Student: The target is a C40 family peptidase from Lactobacillaceae: MSEISVKRNPVSLNGKSKDQVVSELISVAKEQLGKPYVWNGKGPDNFDCSGLMQYVFKQVTGQNIGGWTVPQESIGSHVAISDLQPGDLVFWGDPGATYHVGLYIGDNQYLNALRPGTNVKIDSISSSFAPSFGVRVF

The starting design is a 66-residue minibinder: QISEKDFKKIIEALGKMDAENIYFLHNYVMGGNFSKKQRKKILRELLKKFKKSKKVRKVIKKMLKQ

The predicted pose of the binder on its target:
């Protein structure tokens, strides 16, 4: 069936429109720009990659999407990188063995906490560090 | 919680990681809901997958000491 046992953990809009929630996710994520990467960081002062996504979704939706990339894969439908839309999560690595995640913000850009020694920042998708798939949350 | 079948799939998938990206292994292994015994088992199996990469093996061995 699946390559690795992963539980779905869908996120509710709680009566808000999809566009409003996506706009809020991006706005809250941008408020974290410049904060340092720290391993196992989950906010508000520092983040690792999945901790940043966890924090942003918790702030906007009140829901805990998990603090690790693998459960975060299951909060929506998988989409191809060519089909990314603002508000999608973007993953590196194979499903079930992902090792990095970011928030797609449009214009070939994603917001992420990349690695120790960096800050939360916006990067462009490139062939030198190519993501594997996206997840359409809403 | 991890079946033996799922464990093998995890090892196969992680074994495909480019050596340049090995520092991200920490996110997977330490971020997951694994016991200390399971983490060591994963790391030891990955050493078998990366026999020819001194850089990758050094990273994995450092993680085994944690």
């Amino acid at each position: 069936m699946s390559e690795i046992s992963v539980k779905r953990n869908p996120v509710s809009l709680n009566g808000k429109s999809k566009d409003q929630v996506v706009s809020e996710l991006i706005s809250v994520a941008k408020e974290q720009l410049g904060k340092p990467y720290v391993w196992n960081g989950k906010g508000p002062d520092n983040f690792d990659c999945s901790g940043l996504m966890q924090y942003v979704f918790k702030q906007v939706t009140g829901q805990n999407i998990g603090g690790w990339t693998v459960p975060q894969e299951s909060i929506g439908s998988h989409v191809a990188i060519s089909d990314l839309q603002p508000g999608d999560l973007v993953f590196w690595g194979d499903p079930g063995a992902t090792y990095h995640v970011g928030l797609y913000i449009g214009d070939n850009q994603y917001l992420n906490a990349l690695r120790p020694g960096t800050n939360v920042k916006i990067d462009s998708i490139s062939s030198s560090f190519a993501p594997s798939f996206g997840v359409r949350v809403f | 919680q991890i079946s033996e079948k799922d464990f093998k799939k995890i090892i196969e998938a992680l074994g495909k990681m480019d050596a340049e990206n090995i520092y991200f292994l920490h996110n997977y292994v330490m971020g997951g809901n694994f016991s200390k015994k399971q983490r060591k088992k994963i790391l030891r199996e990955l050493l078998k997958k990366f026999k020819k990469s001194k850089k990758v093996r050094k990273v994995i061995k450092k993680m085994l000491k944690q």

What is the site like?

Tutor: It is largely loops, rich in aromatic residues: the target's Y37, W39, W68, Y99 and F129, alongside C49, S50, H100, L114 and R115. Every structure here is a model, and every binding outcome is predicted, not measured. The starting design, our first parent, has no dependable pose.

Student: Take F24M in the binder's second helix, where F24 has no reliable contacts to describe. Is it a predicted improvement or regression?

Tutor: An improvement, and it becomes the parent. M24 nestles against the target's Y99, H100, L114 and F129. A flexible hydrophobic chain probably fits there more easily than a rigid ring.

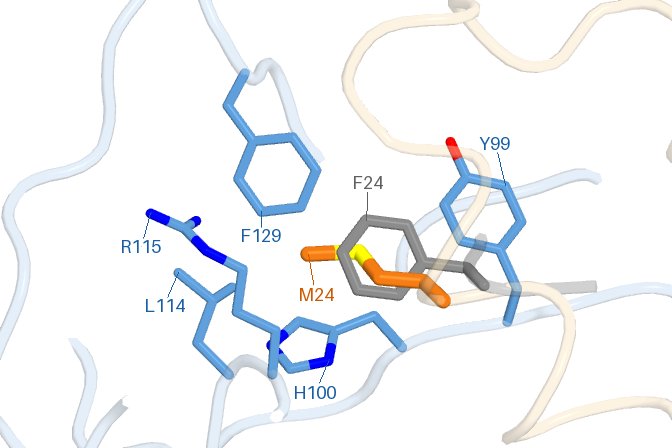
F24M near target Y99, H100, L114 and F129, with the old side chain gray, the new one orange and target residues blue. Each close-up shows one of several predicted models, with close polar atoms joined by dashes; the text counts only contacts that most of the models share.

Student: In the same helix, H26 lies against target W39 and hydrogen-bonds to it. Tell me whether H26R affects predicted binding.

Tutor: It seems to: binding weakens sharply, and the pose becomes uncertain. A long, charged chain may be a poor substitute for a compact ring beside tryptophan.

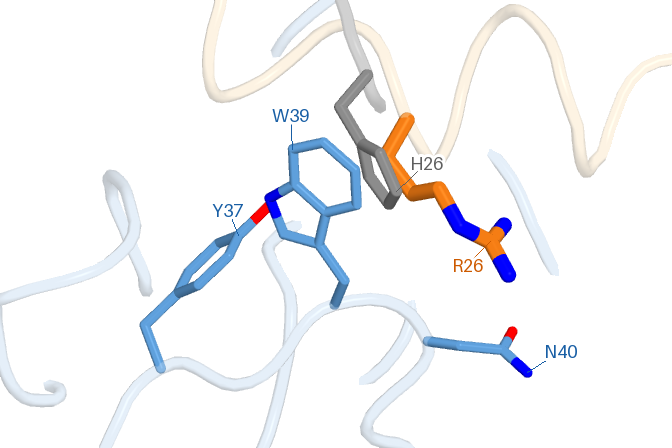
H26R near target Y37, W39 and N40.

Student: The binder's loop residue N21 touches target F129. Would N21S make a stronger or weaker candidate?

Tutor: Weaker, the prediction suggests, with no trustworthy pose. Serine may be too short to reach F129.

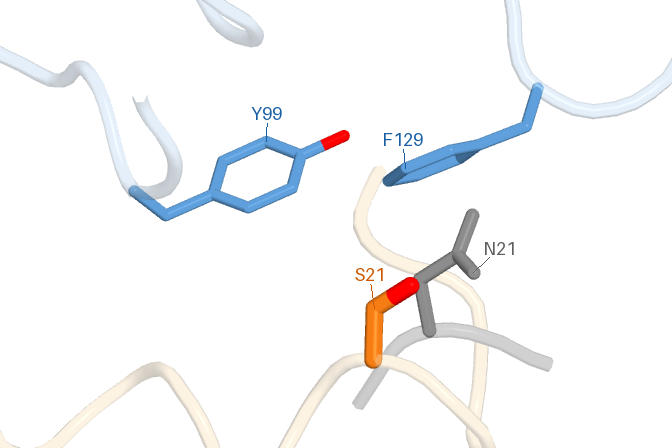
N21S near target Y99 and F129.

Student: N27, in the binder's second helix, touches target C49 and hydrogen-bonds to Y37 and the Y99 backbone. What is expected of N27F?

Tutor: Likely much impaired, without a settled pose. Phenylalanine cannot make the amide's hydrogen bonds, and this parent may not accommodate its bulk.

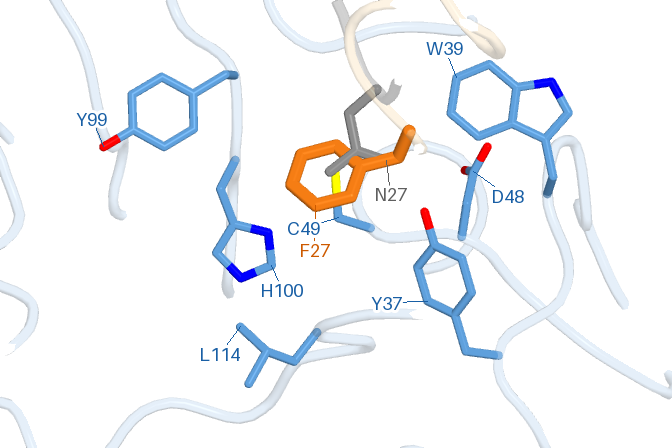
N27F near target Y37, C49 and Y99.

Student: Binder M24 sits against target Y99, H100, L114 and F129. Does M24I improve on the parent or regress?

Tutor: It is a large predicted regression, with no reliable placement. Isoleucine is hydrophobic too, but branches next to the backbone and reaches less far, so shape probably matters.

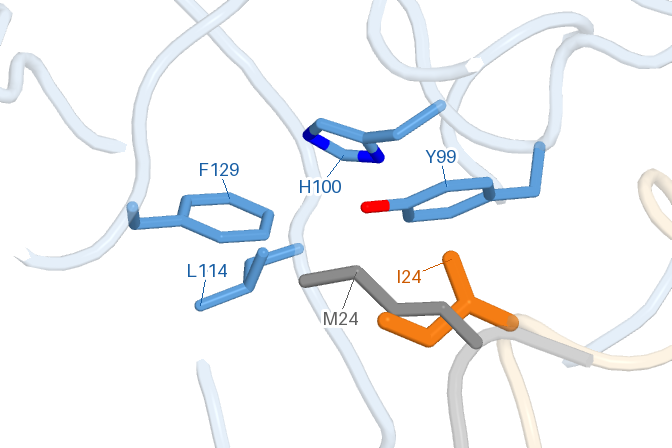
M24I near target Y99, H100, L114 and F129.

Student: Does H26V, replacing the binder ring that touches and hydrogen-bonds to target W39, affect modelled binding?

Tutor: It seems to: binding falls steeply and the pose is unresolved. Neither valine nor arginine offers histidine's small polar ring, which may be what suits W39.

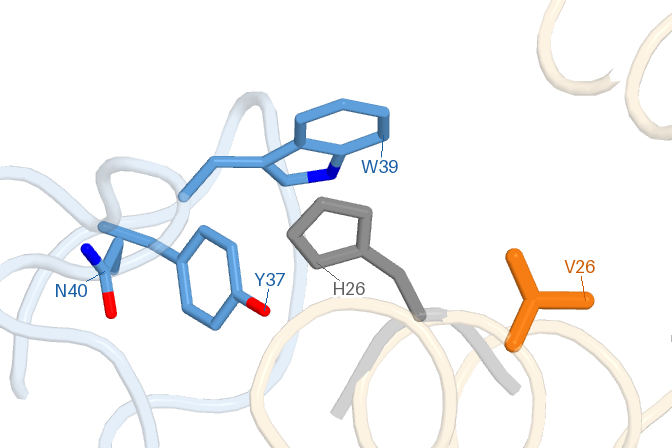
H26V, laid onto the parent's pose, near target Y37, W39 and N40.

Student: Would M24V, at the binder's contact with target Y99, H100, L114 and F129, be stronger or weaker?

Tutor: Much weaker in the prediction, with no convincing pose. Valine is branched like isoleucine and smaller still, so it presumably leaves space unfilled.

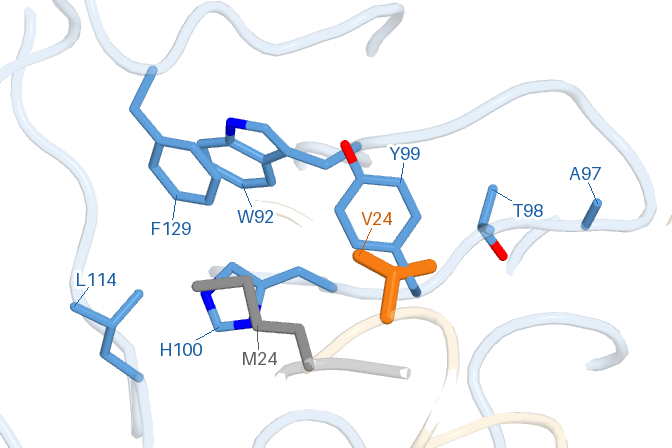
M24V, laid onto the parent's pose, near target Y99, H100, L114 and F129.

Student: What is the expected outcome of N21G, where the binder's asparagine meets target F129?

Tutor: Likely badly impaired, and the pose is doubtful. Glycine leaves no side chain for F129 and may loosen the loop.

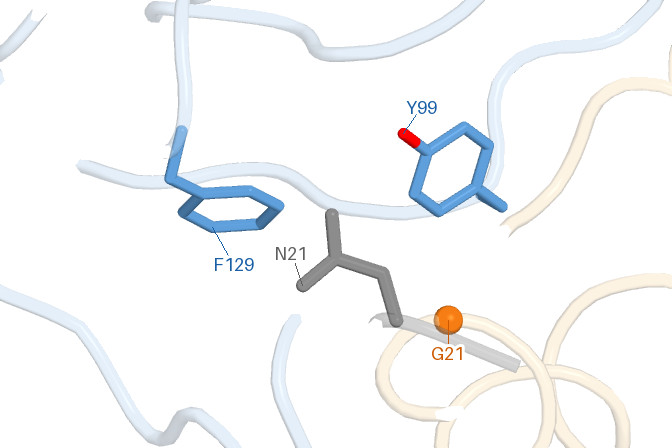
N21G near target Y99 and F129.

Student: And N21H, at that same contact with target F129: a predicted improvement or regression?

Tutor: An improvement, and the new parent. H21 still touches F129, while binder Q66 loses contact with target W39. A ring may cover phenylalanine better, consistent with the smaller residues faring poorly.

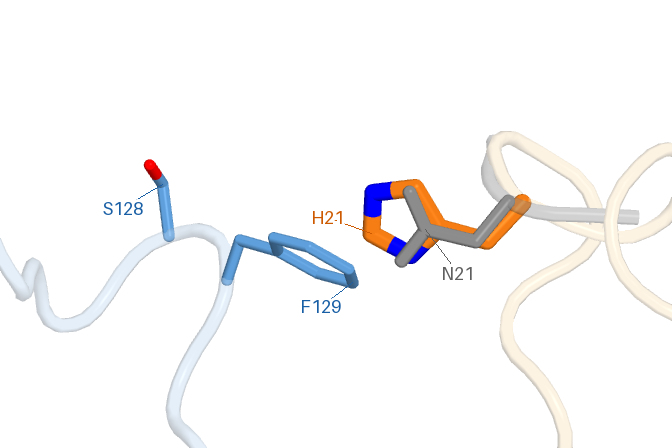
N21H near target S128 and F129.

Student: Consider A13E, N27G and N33A together. Binder A13, in the first helix, touches target D94, and loop residue N33 has no lasting contact. N27 now touches target C49 and Y99, hydrogen-bonds to Y37 and the Y99 backbone, and bonds to W68 through its own backbone. Does predicted binding change?

Tutor: It weakens greatly, leaving no firm pose. Glutamate could repel D94, and glycine removes side-chain hydrogen bonds and can destabilize a helix, but no edit can be singled out.

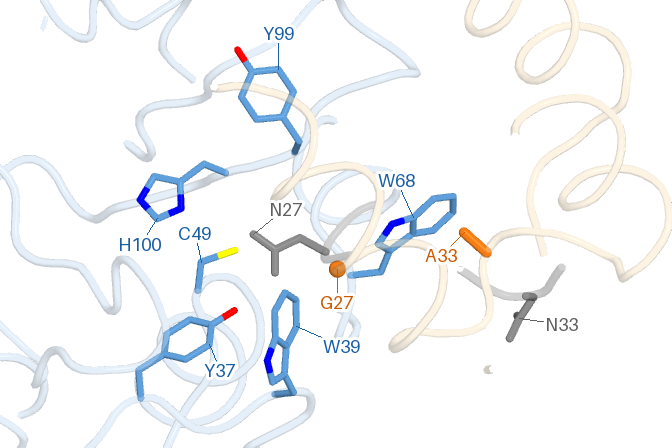
N27G and N33A, laid onto the parent's pose, near target Y37, C49, W68 and Y99.

Student: Take I2L, M17I and N27Y. In the binder's loops, I2 makes no persistent contact and M17 touches target Y99, while N27 has the contacts just described. Stronger or weaker?

Tutor: Predicted to be far weaker, with an uncertain pose. Replacing N27's bonded amide is a plausible cause, though the other edits may contribute.

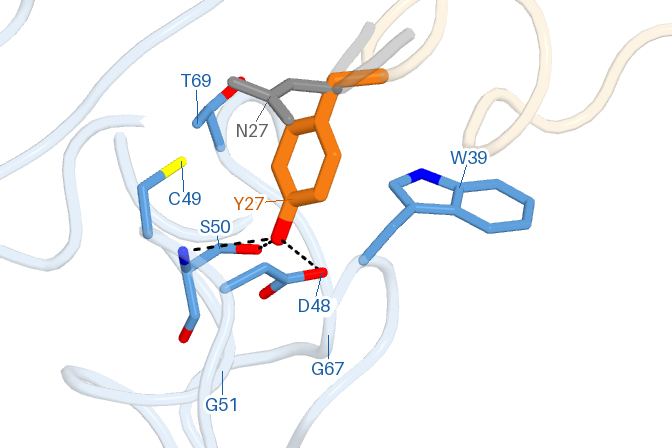
N27Y near target W39, C49, S50 and T69.

Student: What is expected of N27Y alone, replacing the binder's amide among target Y37, C49, W68 and Y99?

Tutor: Likely severely impaired, again without a dependable pose. That edit suffices for a large loss in this parent, which may lack room for the ring.

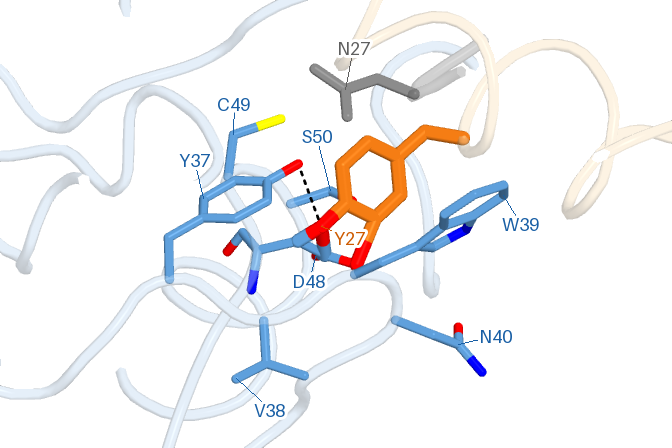
N27Y near target Y37, W39, C49 and S50.

Student: Y23, in the binder's second helix, rests against target R115 and hydrogen-bonds to it. Is Y23W an improvement or a regression?

Tutor: A large predicted regression, with no clear placement. Tryptophan is bigger and lacks the hydroxyl, which may disrupt the pairing with R115.

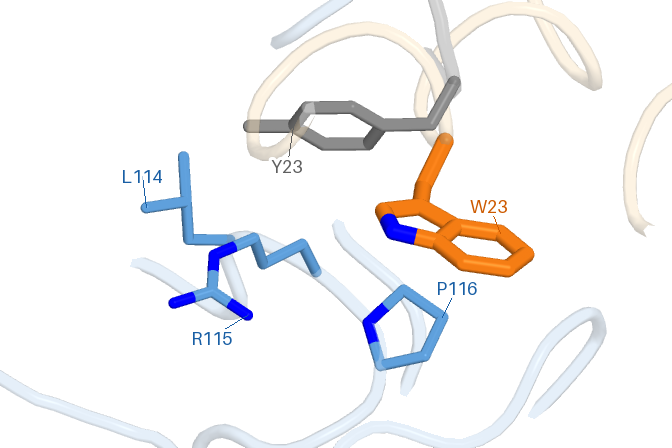
Y23W near target L114, R115 and P116.

Student: Now M17I, Y23W and N27Y together. Binder M17 touches target Y99, Y23 pairs with R115, and N27 sits among Y37, C49, W68 and Y99. Is modelled binding affected?

Tutor: It seems so: binding improves greatly, and all three edits enter the parent. I17 keeps the contact with target Y99. W23 hydrogen-bonds to target Y37 and lies against Y37, W39, R115 and P116. Y27 fits against target C49, W68, T69 and Y99, hydrogen-bonding to S50 and the T69 backbone. Binder M30 now reaches target W39, while binder Y28 loses its backbone bond to W68 and its contact with V70.

Y23W and N27Y each fare badly alone, so the gain depends on combination. Perhaps the rings fit only together, with W23 taking over the bond to target Y37. The part played by M17I is not isolated.

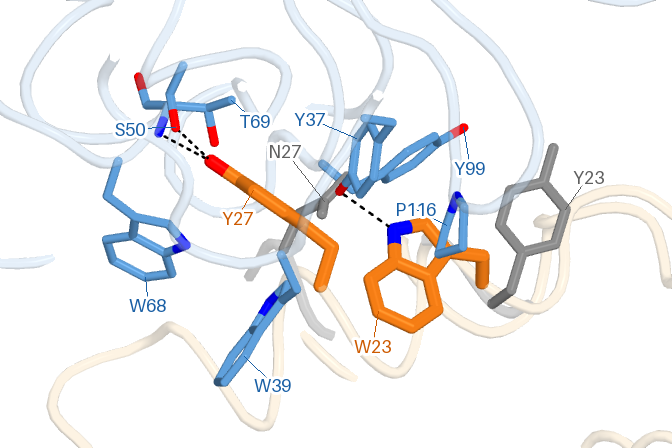
N27Y and Y23W near target Y37, W39, S50, W68, T69 and P116.

Student: Binder Y27 touches target C49, W68, T69 and Y99, and bonds to S50 and the T69 backbone. Would Y27M be stronger or weaker?

Tutor: Much weaker by prediction, with no secure pose. Methionine offers neither the flat ring nor the hydroxyl, and both probably help here.

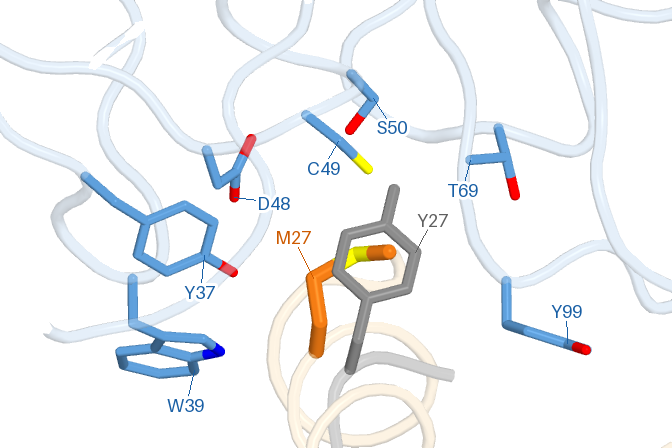
Y27M near target C49, S50, T69 and Y99.

Student: What is expected of L14F, M24L and Y28L? Binder L14, in the first helix, only grazes target A97 and Y99. M24 touches target Y99, H100 and L114. Y28, in the second helix, touches target W68 and A97 and hydrogen-bonds to the G96 backbone.

Tutor: Likely heavily impaired, and the pose is unreliable. Leucine cannot make Y28's hydrogen bond and puts another branched chain at 24, but the causes cannot be separated.

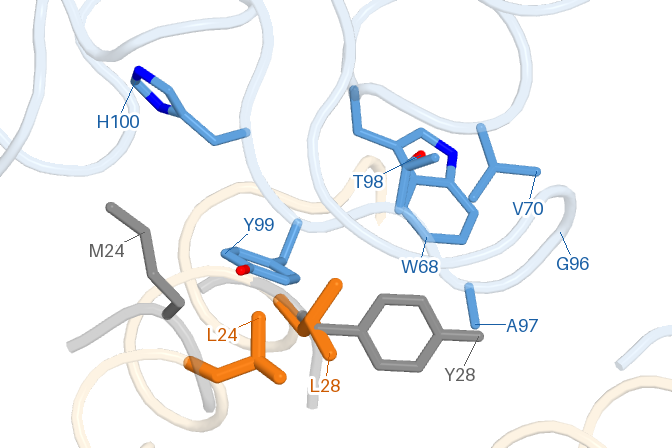
Y28L and M24L near target W68, G96, A97, Y99 and H100.

Student: Consider K9Y, I17H and Y27N. Binder K9, in the first helix, has no regular contact, I17 touches target Y99, and Y27 occupies its place by target C49, S50, W68 and T69. Improvement or regression?

Tutor: A large predicted regression, without a credible pose. Asparagine may no longer suffice at 27 with W23 present, though either of the other edits could be responsible.

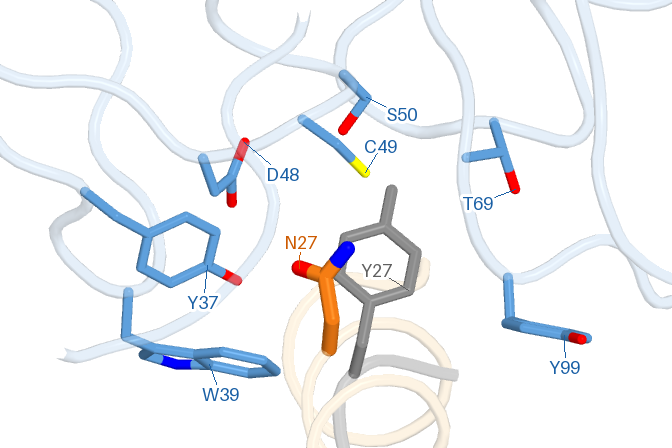
Y27N near target Y37, C49, S50 and T69.

Student: Q38, in the binder's third helix, makes no sustained target contact. Does Q38L affect predicted binding?

Tutor: It doesn't appear to, so the parent stays. L38 is also clear of the target. Binder K16 loses its salt bridge to target D94, for no evident reason and at no apparent cost.

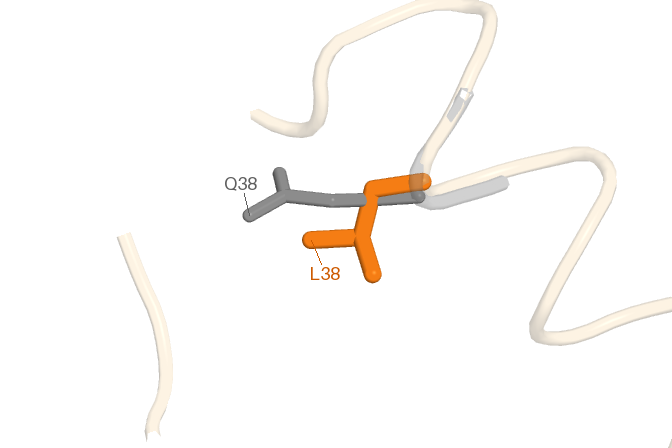
Q38L, with no target residue close enough to be drawn.

Student: Would Y27S, replacing the binder's tyrosine among target C49, S50, W68, T69 and Y99, be stronger or weaker?

Tutor: Far weaker, the prediction says. S27 hydrogen-bonds to target Y37 and, through its backbone, to W68, but the ring's contacts vanish. Binder Y28 regains its backbone bond to W68 and its contact with V70, while W23 loses its bond to Y37 and M30 leaves W39. The new bonds apparently cannot replace a ring filling that space.

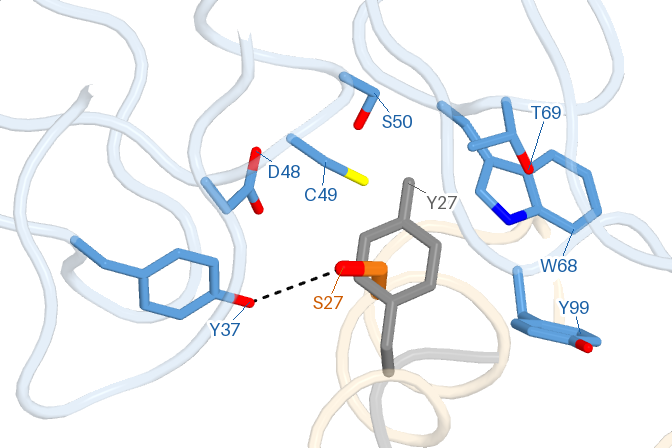
Y27S near target Y37, S50, W68 and T69.

Student: Which design is best overall?

Tutor: The one carrying M17I, N21H, Y23W, F24M and N27Y, with a confidently modelled interface and far better predicted binding than the start: QISEKDFKKIIEALGKIDAEHIWMLHYYVMGGNFSKKQRKKILRELLKKFKKSKKVRKVIKKMLKQ

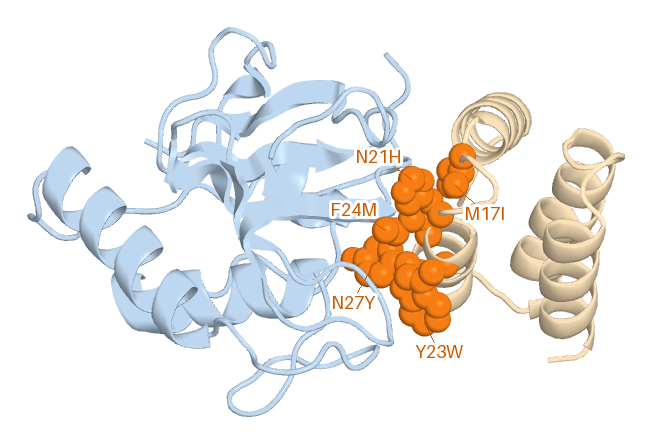
The final complex, with the target pale blue, the binder pale orange and side chains that differ from the start as orange spheres.

Student: What does this target want from a binder?

Tutor: The predictions favor an interface carried by the binder's second helix. Position 27 suits tyrosine, with its ring against target W68 and Y99 and hydrogen bonds to S50 and T69, in company with tryptophan at 23 against Y37, W39, R115 and P116, and isoleucine at 17 on Y99. Position 24 favors flexible, unbranched methionine against target Y99, H100 and L114. Histidine's small polar ring suits 26, beside target W39, and 21, beside F129. Binder Y28, M30, A13 and K16 add contacts whose individual worth is untested.

The predictions argue against isoleucine, valine or phenylalanine at 24, tiny residues at 21, arginine or valine at 26, and giving up the tyrosine at 27 once it is established. They also argue against installing either ring at 23 or 27 alone: these positions are best judged together.